Side-chain changes in a minibinder against a calponin-homology domain

This site on a calponin-homology (CH) domain-containing protein poses a problem of mixed chemistry. Its largely helical surface sets tryptophans and leucines beside acidic, basic and amide side chains, so a binder must cover nonpolar groups without stranding polar ones away from water. The binder here is an 80-residue helical miniprotein. All structures and outcomes below are computed predictions, untested by experiment.

Target sequence: MTQEEEWDRDLLLDPAWEKQQRKTFTAWCNSHLRKAGTQIENIEEDFRNGLKLMLLLEVISGERLPKPDRGKMRFHKIANVNKALDYIASKGVKLVSIGAEEIVDGNVKMTLGMIWTIILRFAIQDISVEGNSNATMLNS

Starting binder: NEYYEILKKIFKKYGMSEEDQEEFLKEQDKLIEDLAEIFKELFKDDEDIDFSYEDYEELFMRLFILHADYFVKYYLEEKQ

Each variant is made from the best design so far, called the incumbent, and compared with it. Changes are always in the binder.

1. E58->A, in helix 3, is expected to leave affinity about the same. The glutamate lies against target W17, whereas alanine finds no steady partner, and binder I6 also loses touch with target D8. These contacts appear to contribute little. The starting design remains the incumbent.

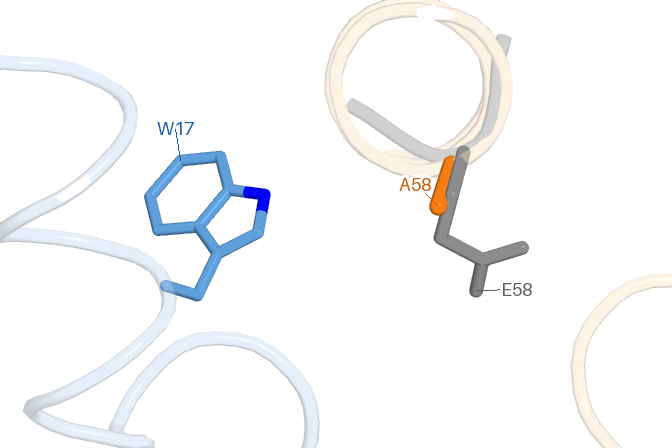
E58->A near target W17, with the old side chain in gray, the new one in orange and target residues in blue. These views use one predicted model apiece and draw its polar contacts as dashes; the description keeps to bonds found in a majority of the models.

2. E27->I in helix 2 and I65->M in helix 3 are together expected to reduce affinity. Position 27 trades hydrogen bonds with target N132 and S133 for nonpolar contact with M137, while position 65 lets go of target L12. The binder shifts, and its E2, I6 and R62 lose contacts too. Either change could be responsible, and neither is kept.

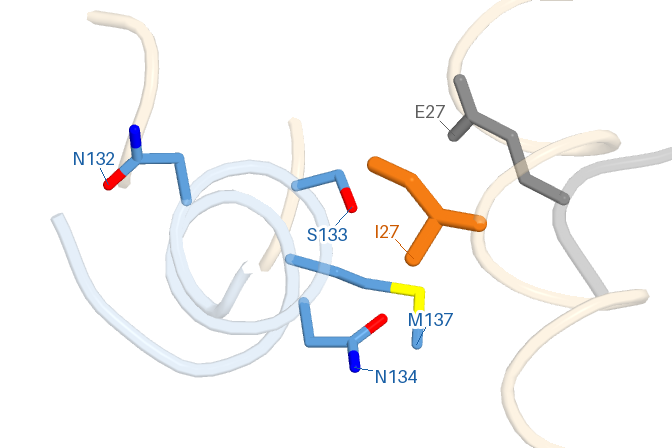
E27->I with target N132, S133, N134 and M137.

3. L63->Q, in the middle of helix 3, is expected to reduce affinity. Like leucine, glutamine lies against target F25 and W116, and it adds a hydrogen bond to the backbone of target L112. That bond probably fails to repay the cost of taking an amide out of water and setting it among aromatic rings. Leucine stays.

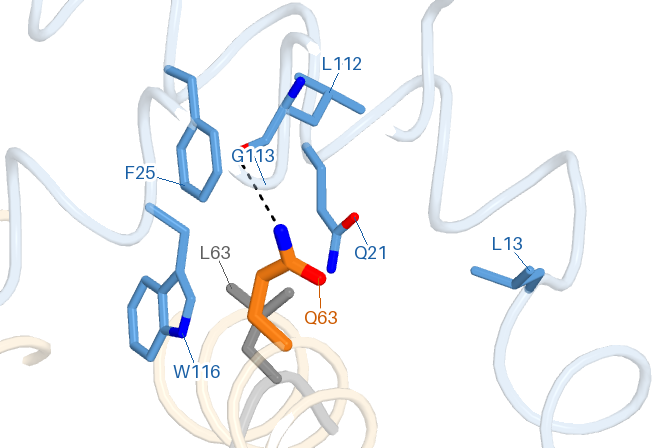
L63->Q with target F25, L112 and W116.

4. With I6->L in helix 1 and F60->H in helix 3, predicted affinity falls sharply. In the incumbent, I6 touches target D8 and F60 rests against target W116. The variant cannot be placed reliably, so its contacts are unknown. A more polar ring beside the tryptophan is a plausible cause, but neither change is tested alone, and both are dropped.

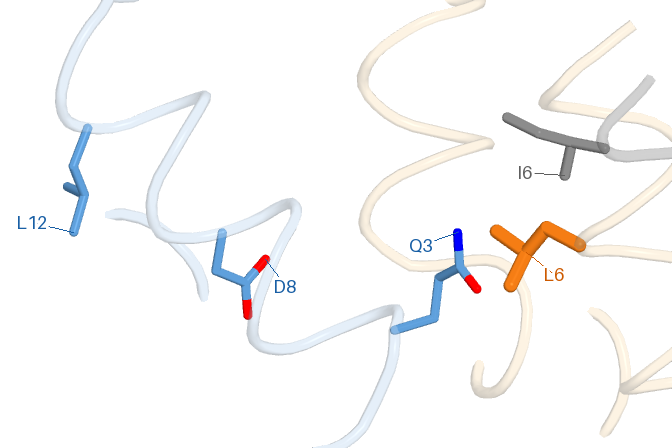
I6->L with target Q3, D8 and L12.

5. K9->R, in helix 1, is expected to enhance affinity. Lysine forms a salt bridge with target E4. Arginine keeps it, lies along that glutamate and also pairs with target D8. Both side chains are positive, so the gain probably comes from the broad guanidinium group, which can span acids one helical turn apart. This variant becomes the incumbent.

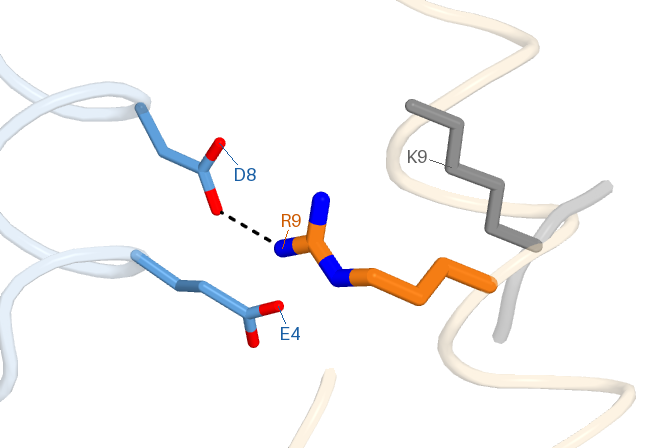
K9->R with target E4 and D8.

6. L66->Y and F71->H, both in helix 3, are jointly expected to enhance affinity. Tyrosine preserves leucine's contacts with target R9, L12 and L13 and adds a hydrogen bond to that arginine. Histidine leaves phenylalanine's partners, target L95 and L120, to touch and hydrogen-bond with target W116. Binder L63, Y70 and Y74 gain contacts as well. Rings that combine packing with hydrogen bonding seem to suit this area, although the credit cannot be divided. Both changes pass into the new incumbent.

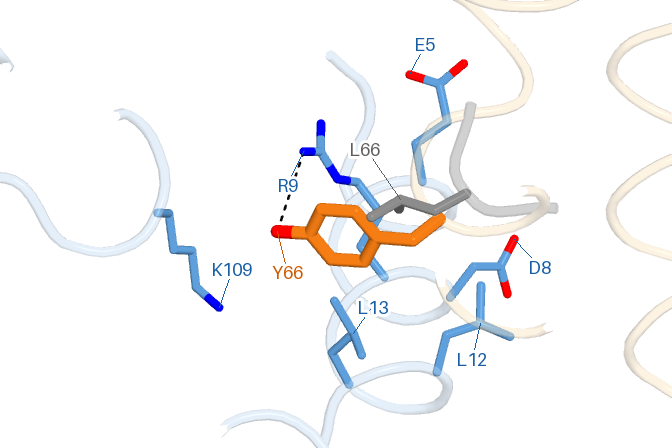
L66->Y with target R9, L12 and L13.

7. L63->Q, now made in this incumbent, is expected to reduce affinity greatly. The leucine here touches target L13, Q21, F25 and W116. Glutamine keeps the aromatic neighbors and hydrogen-bonds to Q21 but loses L13, while binder F64 parts from target L120. A different hydrogen bond again seems a poor substitute for nonpolar packing, and the change is discarded.

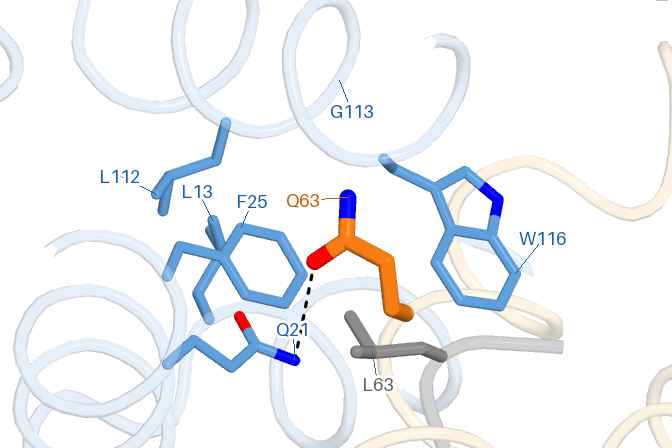
L63->Q with target L13, Q21, F25 and W116.

8. L59->F, in helix 3, lowers the expected affinity. The ring retains leucine's contacts with target W17, Q21 and T24 and extends to Q20 and F25. Elsewhere, binder E58 leaves W17, Y3 leaves target L12, and R62 loses its hydrogen bond to the L12 backbone. The extra bulk may win contacts locally at its neighbors' expense. The incumbent stands.

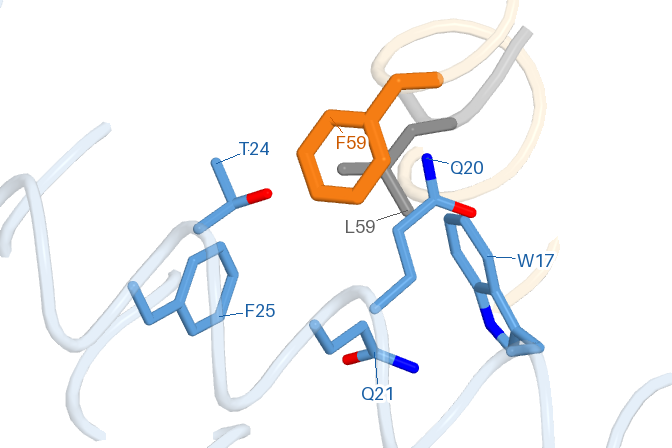
L59->F with target W17, Q20, Q21, T24 and F25.

9. I38->L in helix 2 and Y74->Q in helix 3 make little difference to predicted affinity. Position 38 moves from target I124 to the adjacent A123, exchanging one nonpolar partner for another. Glutamine at 74 still touches target K94 but lacks tyrosine's hydrogen bond to the backbone of target G92. The pair is tolerated but not carried forward.

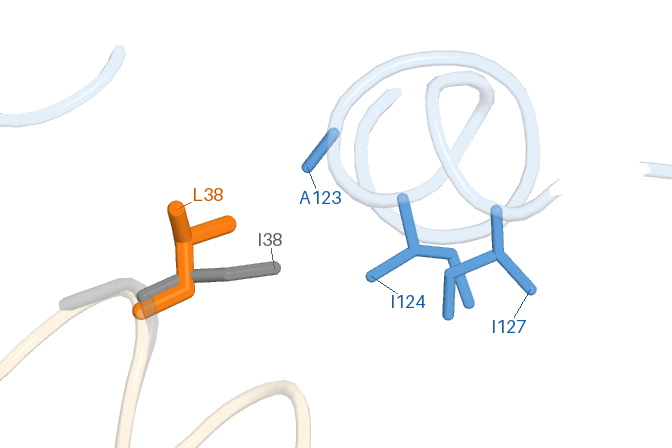
I38->L with target A123, I124 and I127.

10. For D55->E, in helix 3, no real change in affinity is expected. Aspartate only grazes target W17, and the longer glutamate brushes both W17 and Q20. With the same charge and so little contact either way, the position probably remains mostly in water. Aspartate is retained.

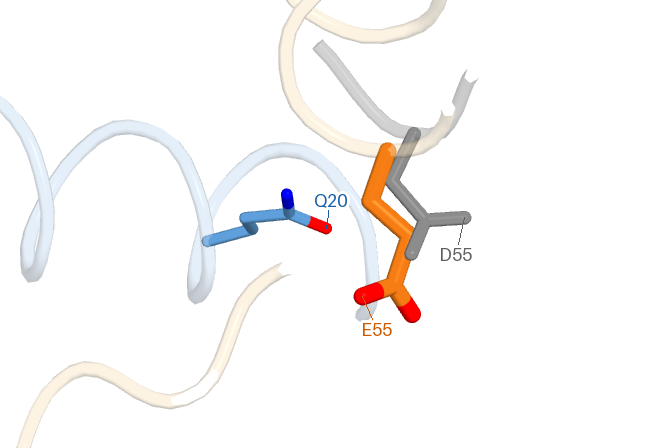
D55->E with target Q20.

11. F24->Y in helix 2, combined with L63->Q, is expected to reduce affinity steeply. Neither ring at binder position 24 makes lasting contact with the target. Glutamine again hydrogen-bonds to target Q21 and loses L13, while binder Y70 gives up its hydrogen bond to the target K94 backbone and H71 no longer rests against W116. L63->Q alone gives a large predicted loss in variant 7, so it could account for this one. Neither change is adopted.

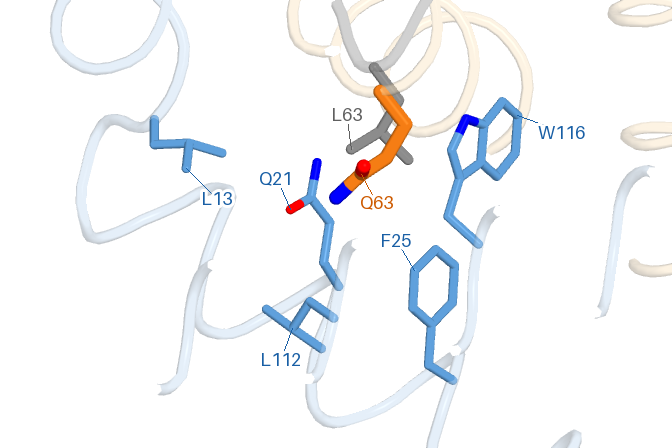
L63->Q with target L13, Q21, F25 and W116.

12. Y74->Q on its own is expected to hold affinity roughly level. Tyrosine's hydrogen bond to target G92 and its contact with K94 both disappear, and glutamine finds no stable replacement. Together with variant 9, this suggests that the position, near the end of helix 3, matters little. The incumbent keeps its tyrosine.

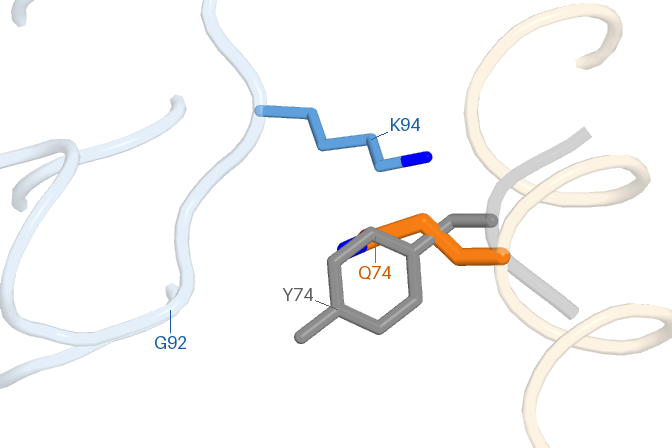
Y74->Q with target G92 and K94.

13. H67->I, in helix 3, brings a large drop in expected affinity. Histidine sits against target W116, but the variant has no dependable placement from which to read new contacts. The flat, polar ring may fit where a branched aliphatic side chain cannot, though the cause remains uncertain. Histidine stays.

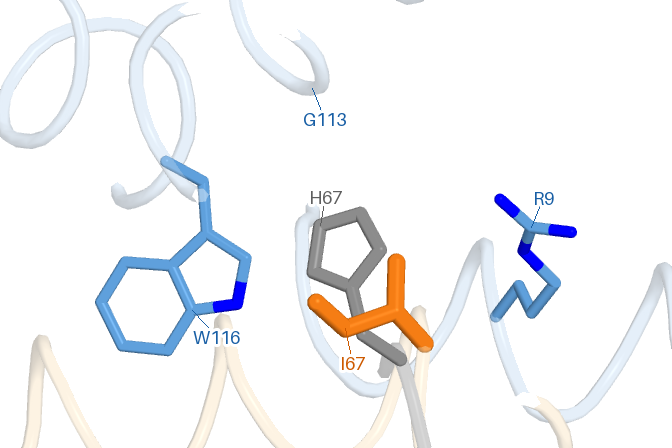
H67->I with target R9, G113 and W116, the variant laid onto the incumbent's pose.

14. L31->D in helix 2 and L59->E in helix 3 are expected to reduce affinity severely. Position 31 moves from target I124 to L120, leaving a carboxylate against a nonpolar side chain. Glutamate at 59 keeps leucine's partners and adds hydrogen bonds with target Q21 and T24, but binder R62 loses its bond to target L12, and L63 loses L13. Partly burying these charges probably costs more than the new bonds return, though their separate effects are unknown. Both are set aside.

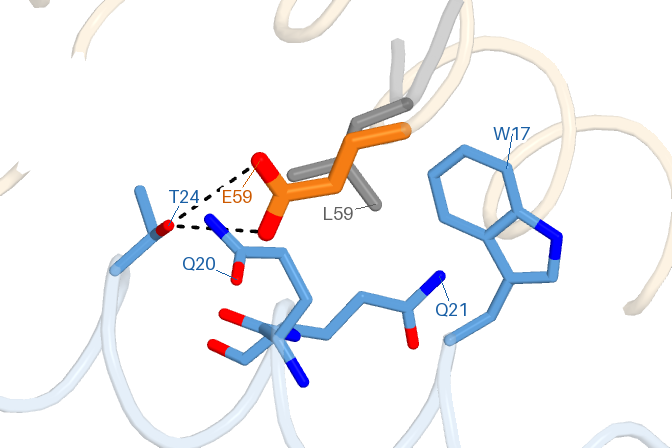
L59->E with target W17, Q20, Q21 and T24.

15. Predicted affinity is essentially unchanged by I65->V, in helix 3. Valine is one carbon smaller than isoleucine but shares its branched shape and still reaches target L12. The missing carbon seems unimportant, and the incumbent is unaltered.

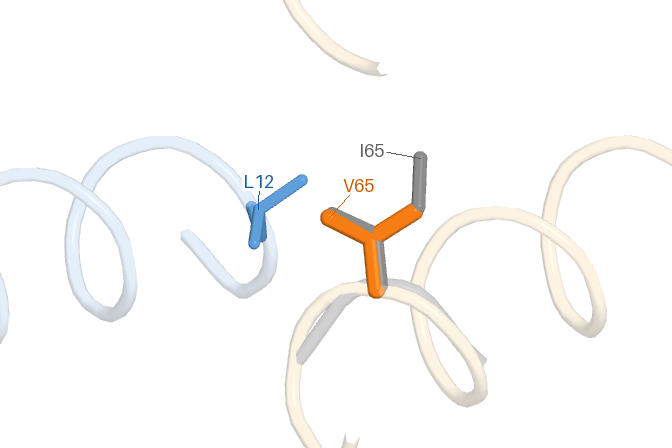
I65->V with target L12.

16. F51->Y, in the loop between helices 2 and 3, is expected to have little effect on affinity. Tyrosine keeps phenylalanine's contact with target Q20 and adds K23, while binder D34, D55 and L59 also gain contacts. The contacts do not explain why these additions bring no predicted benefit. The change is not kept.

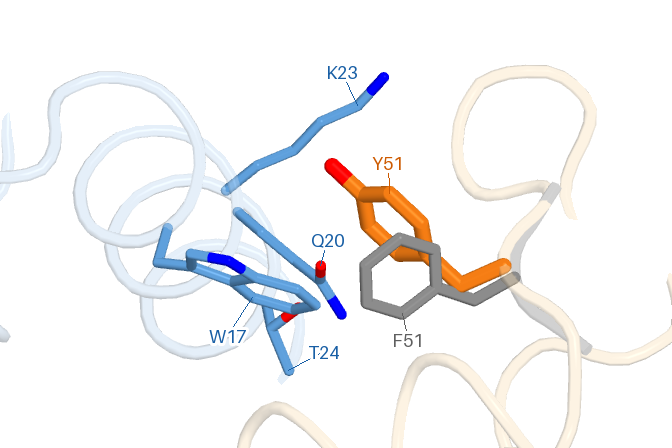
F51->Y with target Q20 and K23.

The best design overall is variant 6, which carries K9->R, L66->Y and F71->H. It has a confidently modelled interface and is expected to bind far more strongly than the starting design.

Final binder: NEYYEILKRIFKKYGMSEEDQEEFLKEQDKLIEDLAEIFKELFKDDEDIDFSYEDYEELFMRLFIYHADYHVKYYLEEKQ

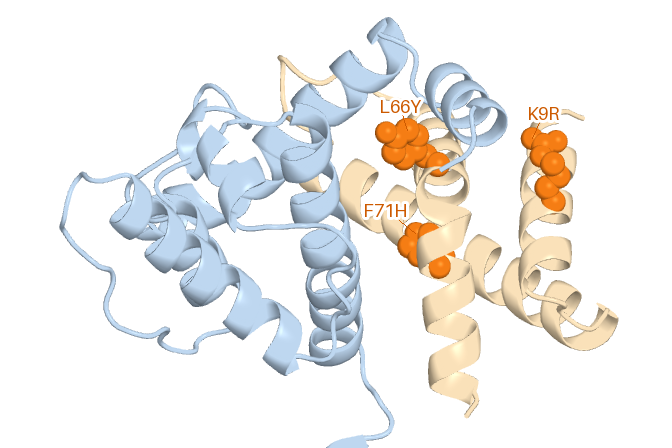
The final complex, with the target in pale blue, the binder in pale orange and side chains that differ from the start as orange spheres.

The predictions favor a binder whose helix 3 covers the target from L12 and W17 across to F25 and W116. There they prefer leucine to glutamine at binder position 63, leucine to phenylalanine at 59, and histidine to isoleucine at 67. Binder F60 and F64 also meet W116, while L31, L35, F39 and F43 extend the nonpolar cover over target I124, W116 and W28, although none of these is tested alone.

Polar groups are favored where they add a partner and preserve that cover: arginine at binder position 9 for target E4 and D8, and, as a pair, tyrosine at 66 for target R9 with histidine at 71 for W116. Positions 38, 51, 55, 58, 65 and 74 tolerate modest substitutions. The predictions argue against an amide at 63, extra bulk at 59, and acids at 31 and 59 together, even when such changes add hydrogen bonds or contacts.